# Mutating a minibinder against an ArnR1-like winged helix-turn-helix protein

The target is an ArnR1-like winged helix-turn-helix domain-containing protein from Nitrososphaeria.

Target sequence, possibly a single domain of the protein: MNREPINEDINPIYLNVAITESILLACIKGSSFSEIEFHIPRIIPTSKAVLRKYMHHLINNSFISYNRIRKVYLIEANGWDLLYSIYSQRESLVSDYADLIIKVESNNYDLEYQDKRTGST

Starting binder sequence: MSLFKRETFEVEHKGKTYQILLFSINNEYIMSISEVKKDKRKVLQNFVVNVNADSSLTIEEIAEKLKKSIKEIIDALVSGEEIEEIDVN

Modelled complex:
């Protein structure tokens, strides 16, 4: 029987910080998926398909969870840590020159700068 | 939202370990209570923490006040009470 040494999620996933932040904030007090679909597009240009993809990734990596009693999505402890990291990095002077992105790999995350000034990919 | 303040503490209560996270976002305070098992955290509930708008309490001072009542709040959660807001004077 396979236990836990197998890591099936080895490819990194990249998440837009603004979309992710908006979902996490909406889940602080709890939101249904319908409420998320209503609220988030009013803040950031996005679609239902993109939001469903983001919800899937955020749930799978334990940033949010569904509470069956309250019937809402709630931010988890890992989601709070991510939100804090986003805000901390924005206060860095380095963030003035680059956009942040969230790299998710093997149930861990890192914040990376995307610097477009160098002209390389 | 350029400023995000955070305080954290742990409490042991009735044989279980809980982590309490207190956040300040746009002058709104949210407390998150998680149970800690085997290095994993599971959120039990997130609460709005109501603080008097004229108050000059720091997030550290709010956390100290919450420490005094946290075991009672945990007991209420475990008993199944629906609590969404907590007042701090």
């Amino acid at each position: 029987m396979n236990r836990e040494p197998i890591n099936e999620d080895i490819n990194p996933i990249y998440l837009n910080v603004a979309i992710t932040e908006s979902i996490l904030l909406a889940c602080i007090k709890g939101s249904s998926f319908s409420e998320i679909e209503f609220h988030i597009p009013r803040i950031i240009p996005t679609s239902k398909a993109v939001l469903r993809k983001y919800m899937h990734h955020l749930i799978n990596n334990s940033f949010i969870s569904y509470n069956r009693i309250r019937k809402v999505y709630l931010i988890e402890a890992n989601g709070w840590d991510l939100l804090y990291s986003i805000y901390s990095q924005r206060e860095s002077l380095v963030s003035d020159y680059a956009d942040l992105i969230i790299k998710v790999e093997s149930n861990n995350y890192d914040l990376e700068y995307q610097d477009k000034r160098t002209g390389s990919t | 939202m350029s400023l995000f303040k955070r305080e954290t503490f742990e409490v042991e209560h009735k044989g279980k370990t809980y982590q309490i996270l207190l956040f300040s976002i746009n002058n709104e305070y949210i407390m998150s209570i998680s149970e800690v098992k085997k290095d994993k955290r599971k959120v039990l509930q997130n609460f709005v923490v109501n603080v008097n708008a004229d108050s000059s309490l720091t997030i550290e001072e709010i956390a100290e006040k919450l420490k005094k009542s946290i075991k009672e709040i945990i007991d209420a959660l475990v008993s199944g009470e629906e609590i969404e807001e907590i007042d701090v004077n």

All structures and binding effects described here were predicted by computer, and none was measured.

## S2A, F23N and R41L

The first variant changed three binder residues. S2, in the N-terminal loop, only grazed the target's E91. F23, on the second strand, rested against the target's W80. R41, on the fourth strand, lay against A77, hydrogen-bonded to N78 and formed a salt bridge with D81.

Predicted affinity fell, and the starting design was kept. The variant could not be placed on the target with confidence, so its contacts are unknown. Losing an aromatic partner for W80 and losing the charge that paired with D81 are both plausible causes, but the mutations were not separated.

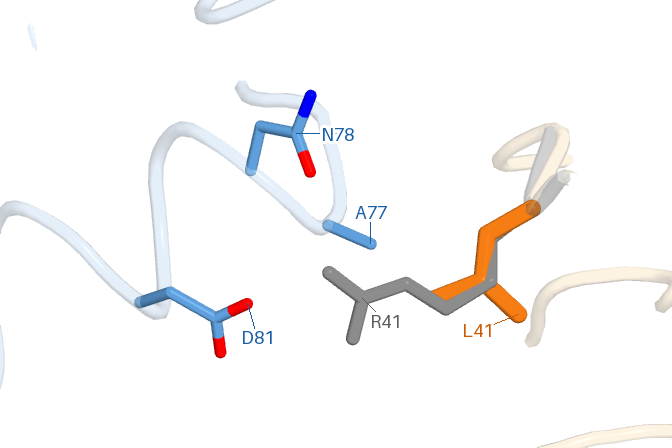
R41L near the target's A77, N78 and D81, with the variant laid onto the earlier design's pose, the old side chain in gray, the new one in orange and target residues in blue. Dashes in these pictures mark polar contacts in a single prediction; the text goes by what most predictions agree on, which may be fewer bonds.

## F4M

The binder's F4, also in the N-terminal loop, sat against a hydrophobic helical patch formed by the target's W80, L83, Y84 and Y87. This variant replaced it with methionine.

Predicted affinity rose sharply, making this the best design so far. M4 touched the same residues, while elsewhere the binder's V48 lost its packing with the target's K29. The contacts alone do not explain the gain. Possibly a flexible methionine settles among the target's aromatic rings more comfortably than a rigid phenylalanine does.

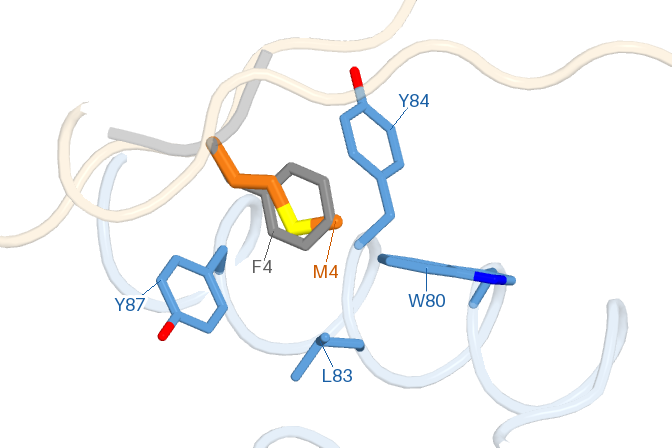
F4M with the target's W80, L83, Y84 and Y87.

## N26Q, V43T and S56G

Neither N26 nor S56, both in binder loops, had a steady contact with the target. V43, on the fourth strand, leaned on the target's E76 and made a backbone hydrogen bond to it.

The triple variant was expected to be a stronger binder, and all three mutations were carried forward. T43 kept the valine's contacts and added hydrogen bonds to E76 and to the backbone of A77. Q26 reached the target's L25, G56 made no steady contact, and the binder's I25 picked up the target's L83.

Threonine has nearly the shape of valine but carries a hydroxyl, which seems well suited to a spot beside a carboxylate and backbone polar groups. Still, the gain belongs to the set, since no member was tested alone.

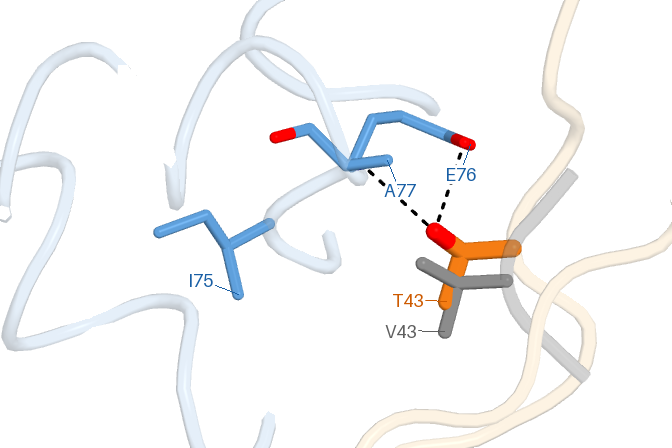
V43T with the target's I75, E76 and A77.

## I30V

On the binder's third strand, I30 nestled against the target's I28 and W80. Changing it to valine removed a single methyl group.

The variant was far inferior by the score and was dropped. V30 still reached both target residues, but the binder's Q26 lost touch with L25, and its K42 lost a hydrogen bond to S65. The shorter side chain probably filled the space less snugly, which may have shifted the rest of the interface. An unchanged set of neighbors does not guarantee an equally good fit.

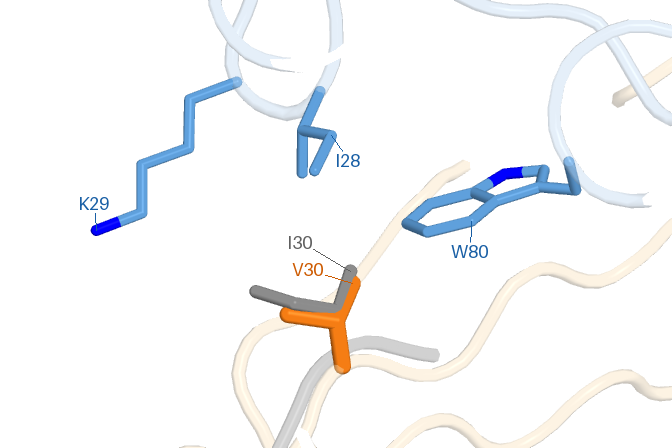
I30V with the target's I28, K29 and W80.

## F23M, R41Y and N46V

In the best design so far, the binder's F23 still lay against W80, and R41 still engaged A77, N78 and D81. N46, on the fourth strand, hydrogen-bonded to the target's W80 and to the backbone of I28 and I75. They became methionine, tyrosine and valine, respectively.

Predicted affinity dropped steeply, no reliable binding arrangement emerged, and the mutations were discarded. Valine cannot make the side-chain hydrogen bonds of asparagine, tyrosine cannot form a salt bridge, and methionine lacks a ring to set against W80. Any of these losses could have mattered.

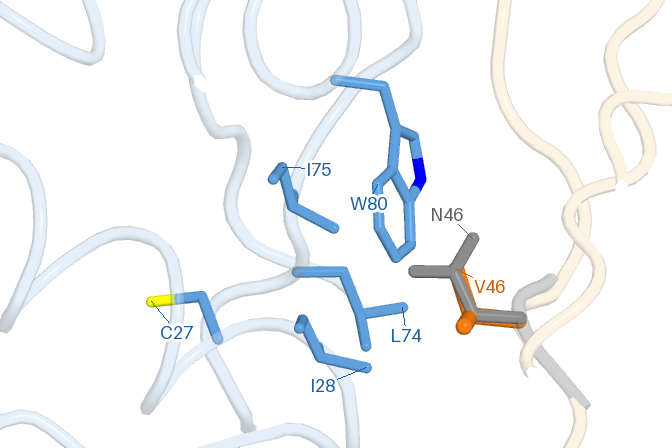
N46V near the target's C27, I28, L74, I75 and W80, with the variant laid onto the earlier design's pose.

## L44F

L44, on the binder's fourth strand, only brushed the target's N67. Here it became phenylalanine.

The result was expected to be a much weaker binder, so leucine stayed. F44 made no steady contact with the target, and the contacts offer little explanation for so large a loss. One possibility is that the ring disturbed the binder's own packing, along a strand that also carries R41, T43 and N46.

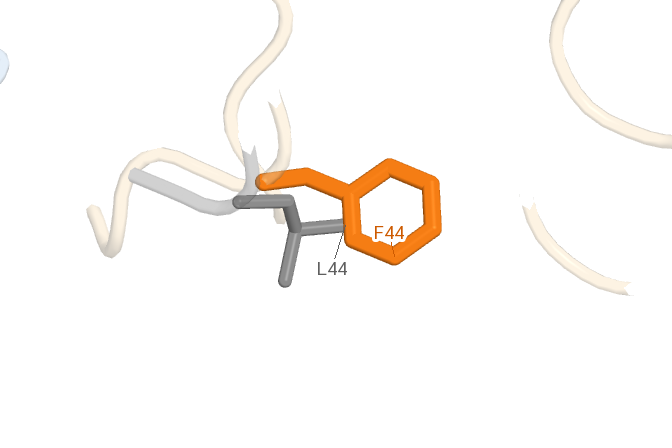
L44F, with no target residue close enough to be drawn.

## E10Y

E10 sat on the binder's first strand and had no lasting contact with the target. This variant put a tyrosine there.

Predicted affinity rose, and Y10 joined the best design so far. The tyrosine had no steady target contact either, so the interface does not account for the gain. Tyrosine is generally more favorable than glutamate in a beta strand, and the swap also removes a negative charge, so the effect may have been indirect.

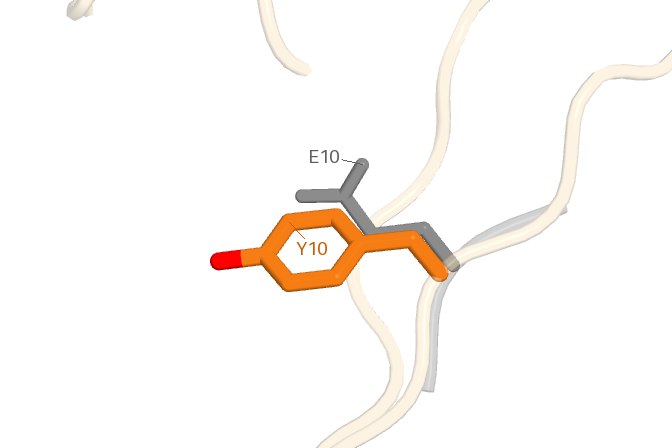
E10Y, with no target residue close enough to be drawn.

## I25M

The binder's I25, on the second strand, was by now in contact with the target's L83 and Y87. It was exchanged for methionine.

This variant proved far inferior by the score and was set aside. M25 held on to Y87 but lost L83. Isoleucine branches right next to the backbone, which suits a strand and keeps its bulk close in. The longer, unbranched methionine may have supplied neither advantage, even though the same residue had helped at loop position 4.

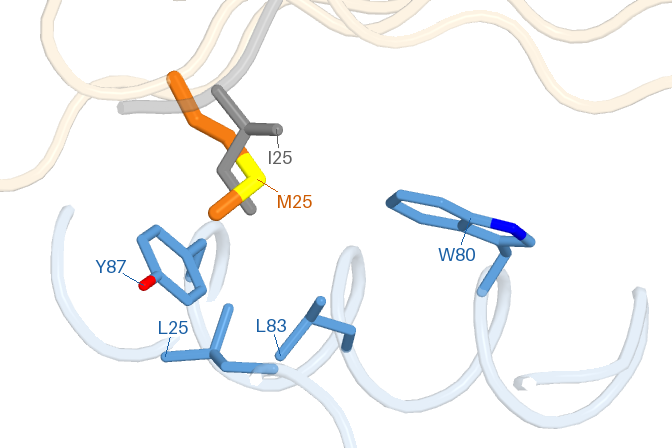
I25M with the target's L25, W80, L83 and Y87.

## S2N

Near the binder's N-terminus, S2 now rested on the target's Y87. This time it was mutated on its own, to asparagine.

Predicted affinity was essentially unchanged, and serine was retained. N2 made only glancing contact with Y87 and E91. Both side chains are small and polar, and this position at the edge of the interface seemed indifferent to the choice.

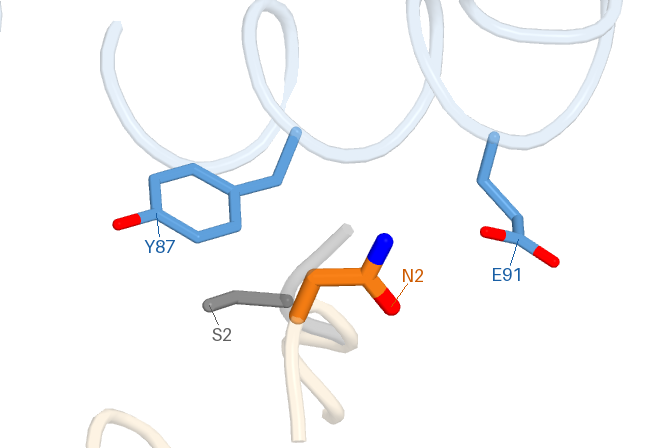
S2N with the target's Y87 and E91.

## I25V

This variant returned to the binder's I25, which lay against the target's L83 and Y87, and shortened it to valine.

By the score the two designs were about level, so isoleucine remained. V25 lightly touched the target's L25, I28, W80 and Y87, and the binder's S2 slipped off Y87. Valine and methionine both gave up L83, so that contact alone is unlikely to explain the methionine's poor showing. The branched shape that valine shares with isoleucine is a more consistent explanation.

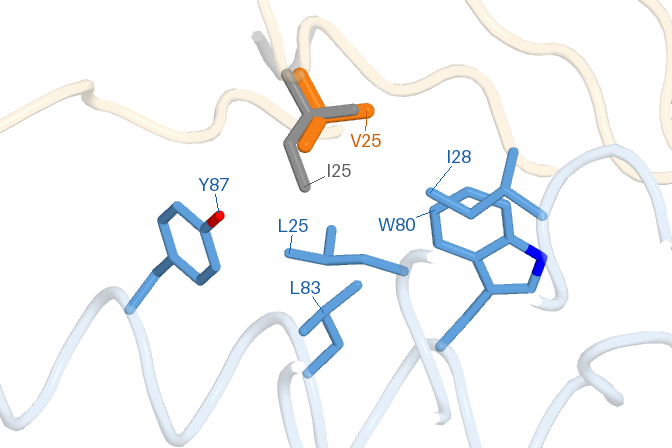
I25V with the target's L25, I28, W80, L83 and Y87.

## V48S

V48, on the binder's fourth strand, was only skimming the target's K29 at this stage. It was replaced by serine.

Predicted affinity fell, and the mutation was not kept. S48 skimmed K29 just as lightly, so the contacts do not reveal the cause. Valine may support the strand better, or offer a better surface for the nonpolar part of the lysine side chain.

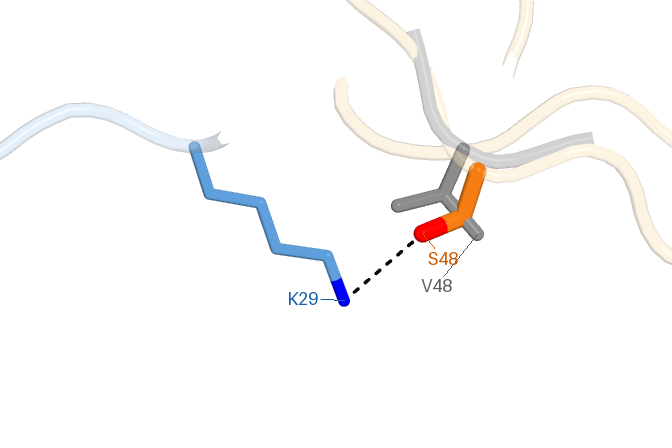
V48S with the target's K29.

## M1D, Q19M and I25V

The binder's M1 lay against the target's R90 and E91. Q19, on the second strand, had marginal contact with A77, and I25 sat against L83 and Y87. All three were changed together.

The combination was expected to bind much more weakly and was dropped. D1 placed a negative charge close to the negatively charged E91, while M19 and V25 touched the target only lightly. Elsewhere in the binder, R41 lost its hydrogen bond to N78 and its salt bridge with D81, and S2 left Y87. New contacts from T43 to the backbone of I75 and from N46 to I28 evidently did not compensate.

Because I25V alone had been neutral, suspicion falls on the other mutations or on the combination. Repulsion between D1 and E91 is a likely contributor, though it was not isolated.

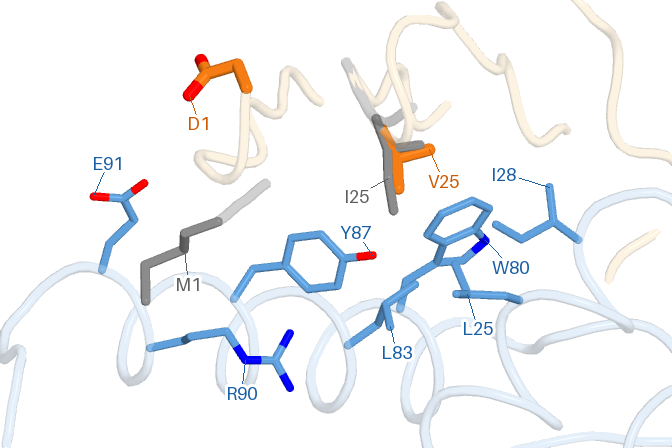
I25V and M1D with the target's L25, I28, W80, L83, Y87, R90 and E91.

## F23E

The binder's F23, whose ring lay against the target's W80, had so far been changed only alongside other residues. Here it alone became glutamate.

Predicted affinity fell a long way, and phenylalanine stayed. The model could not settle on a convincing complex. A carboxylate is a poor substitute for a ring beside tryptophan, and burying its charge would be costly. Every variant that replaced F23 lost a dependable placement, which suggests that the ring matters, although only this one isolated the position.

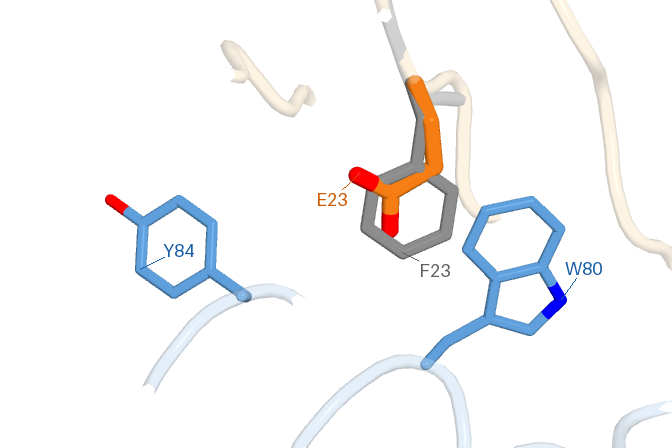
F23E with the target's W80 and Y84.

## L21Q

L21, on the same binder strand as F23, also lay against the target's W80. This variant swapped it for glutamine.

It was superior by the score and became the best design so far. Q21 only grazed W80 and D81. At the N-terminus, the binder's L3 now leaned on Y87 and made a backbone hydrogen bond to E91, while S2 let go of Y87.

Position 21 appears to lie at the rim of the hydrophobic patch, where a neutral polar side chain may suit the nearby D81 and the surrounding water. The gain could also have come from the rearranged N-terminal loop.

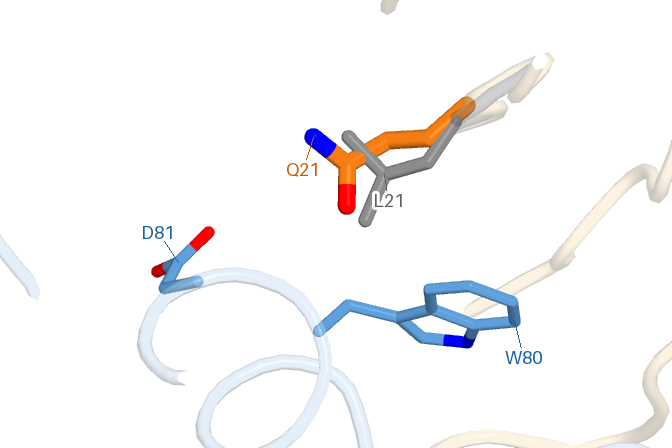
L21Q with the target's W80 and D81.

## L3T

The binder's L3 now lay along the target's Y87 and E91, with its backbone hydrogen-bonded to E91. It was changed to threonine.

Predicted affinity held about steady, and leucine was kept. T3 made only faint contact with the same residues, and the backbone hydrogen bond was gone. Those contacts apparently contributed little, which also makes them a less convincing explanation for the gain from L21Q.

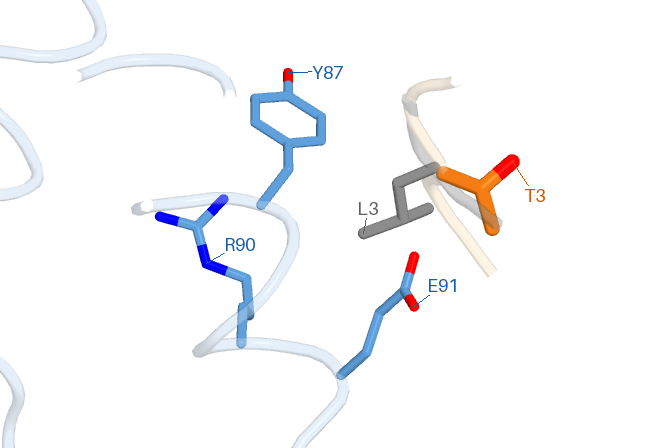
L3T with the target's Y87, R90 and E91.

## S32Y

S32, on the binder's third strand, sat close against the target's W80 and hydrogen-bonded to it. This variant introduced a tyrosine.

A much weaker binder was predicted, with no trustworthy position on the target, so serine stayed. Tyrosine also has a hydroxyl, but carries it at the far end of a large ring. There was probably no room for that ring, and its hydroxyl would be unlikely to reproduce the serine's hydrogen bond.

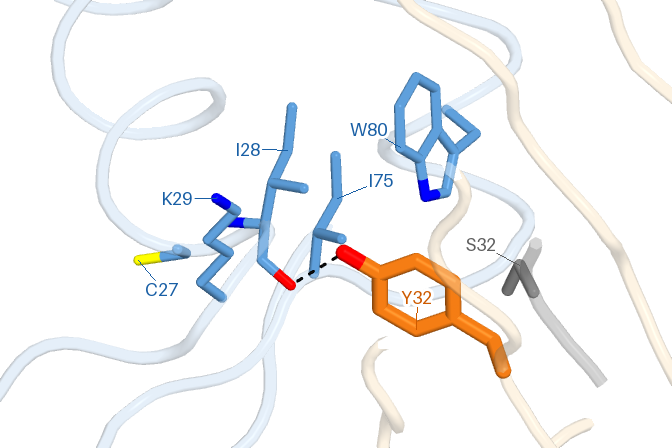
S32Y with the target's C27, I28, K29, I75 and W80.

## The final design

The best design overall was the one reached with L21Q. It carried F4M, E10Y, L21Q, N26Q, V43T and S56G, had a confidently modelled interface, and was expected to be a far stronger binder than the starting design.

Final binder sequence: MSLMKRETFYVEHKGKTYQIQLFSIQNEYIMSISEVKKDKRKTLQNFVVNVNADSGLTIEEIAEKLKKSIKEIIDALVSGEEIEEIDVN

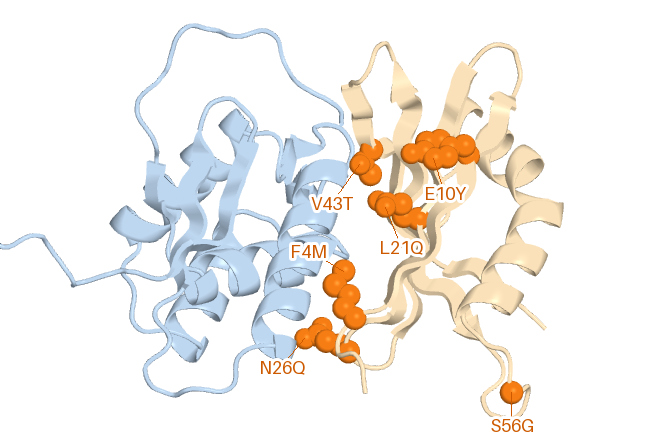
The whole final complex, with the target in pale blue, the binder in pale orange and the side chains that differ from the start as orange spheres.

## What this target wants from a binder

The predictions favor a close fit around the target's W80 and the neighboring L83, Y84 and Y87. On the binder, that means methionine at position 4, phenylalanine at 23, a full-length isoleucine at 30 and a small hydrogen-bonding residue at 32. Position 25 accepted either isoleucine or valine, and position 21 did better with glutamine than with leucine.

Around this core, the favored design is polar. The binder's R6 and R41 pair with the target's D81, K42 with E76, and E28 with K29. T43 hydrogen-bonds to E76 and the backbone of A77, and N46 to W80 and the backbone of I28 and I75. These roles rest on modelled contacts, as none of these residues was mutated alone.

The predictions argue against a charge at binder position 23, a bulky ring at 32 or 44, a shorter side chain at 30, methionine at 25 and serine at 48. Less certainly, they discourage an acidic residue near the target's E91. Positions 2 and 3 tolerated the small polar replacements tried singly, while the gain from tyrosine at 10 suggests that residues outside the interface deserve attention too.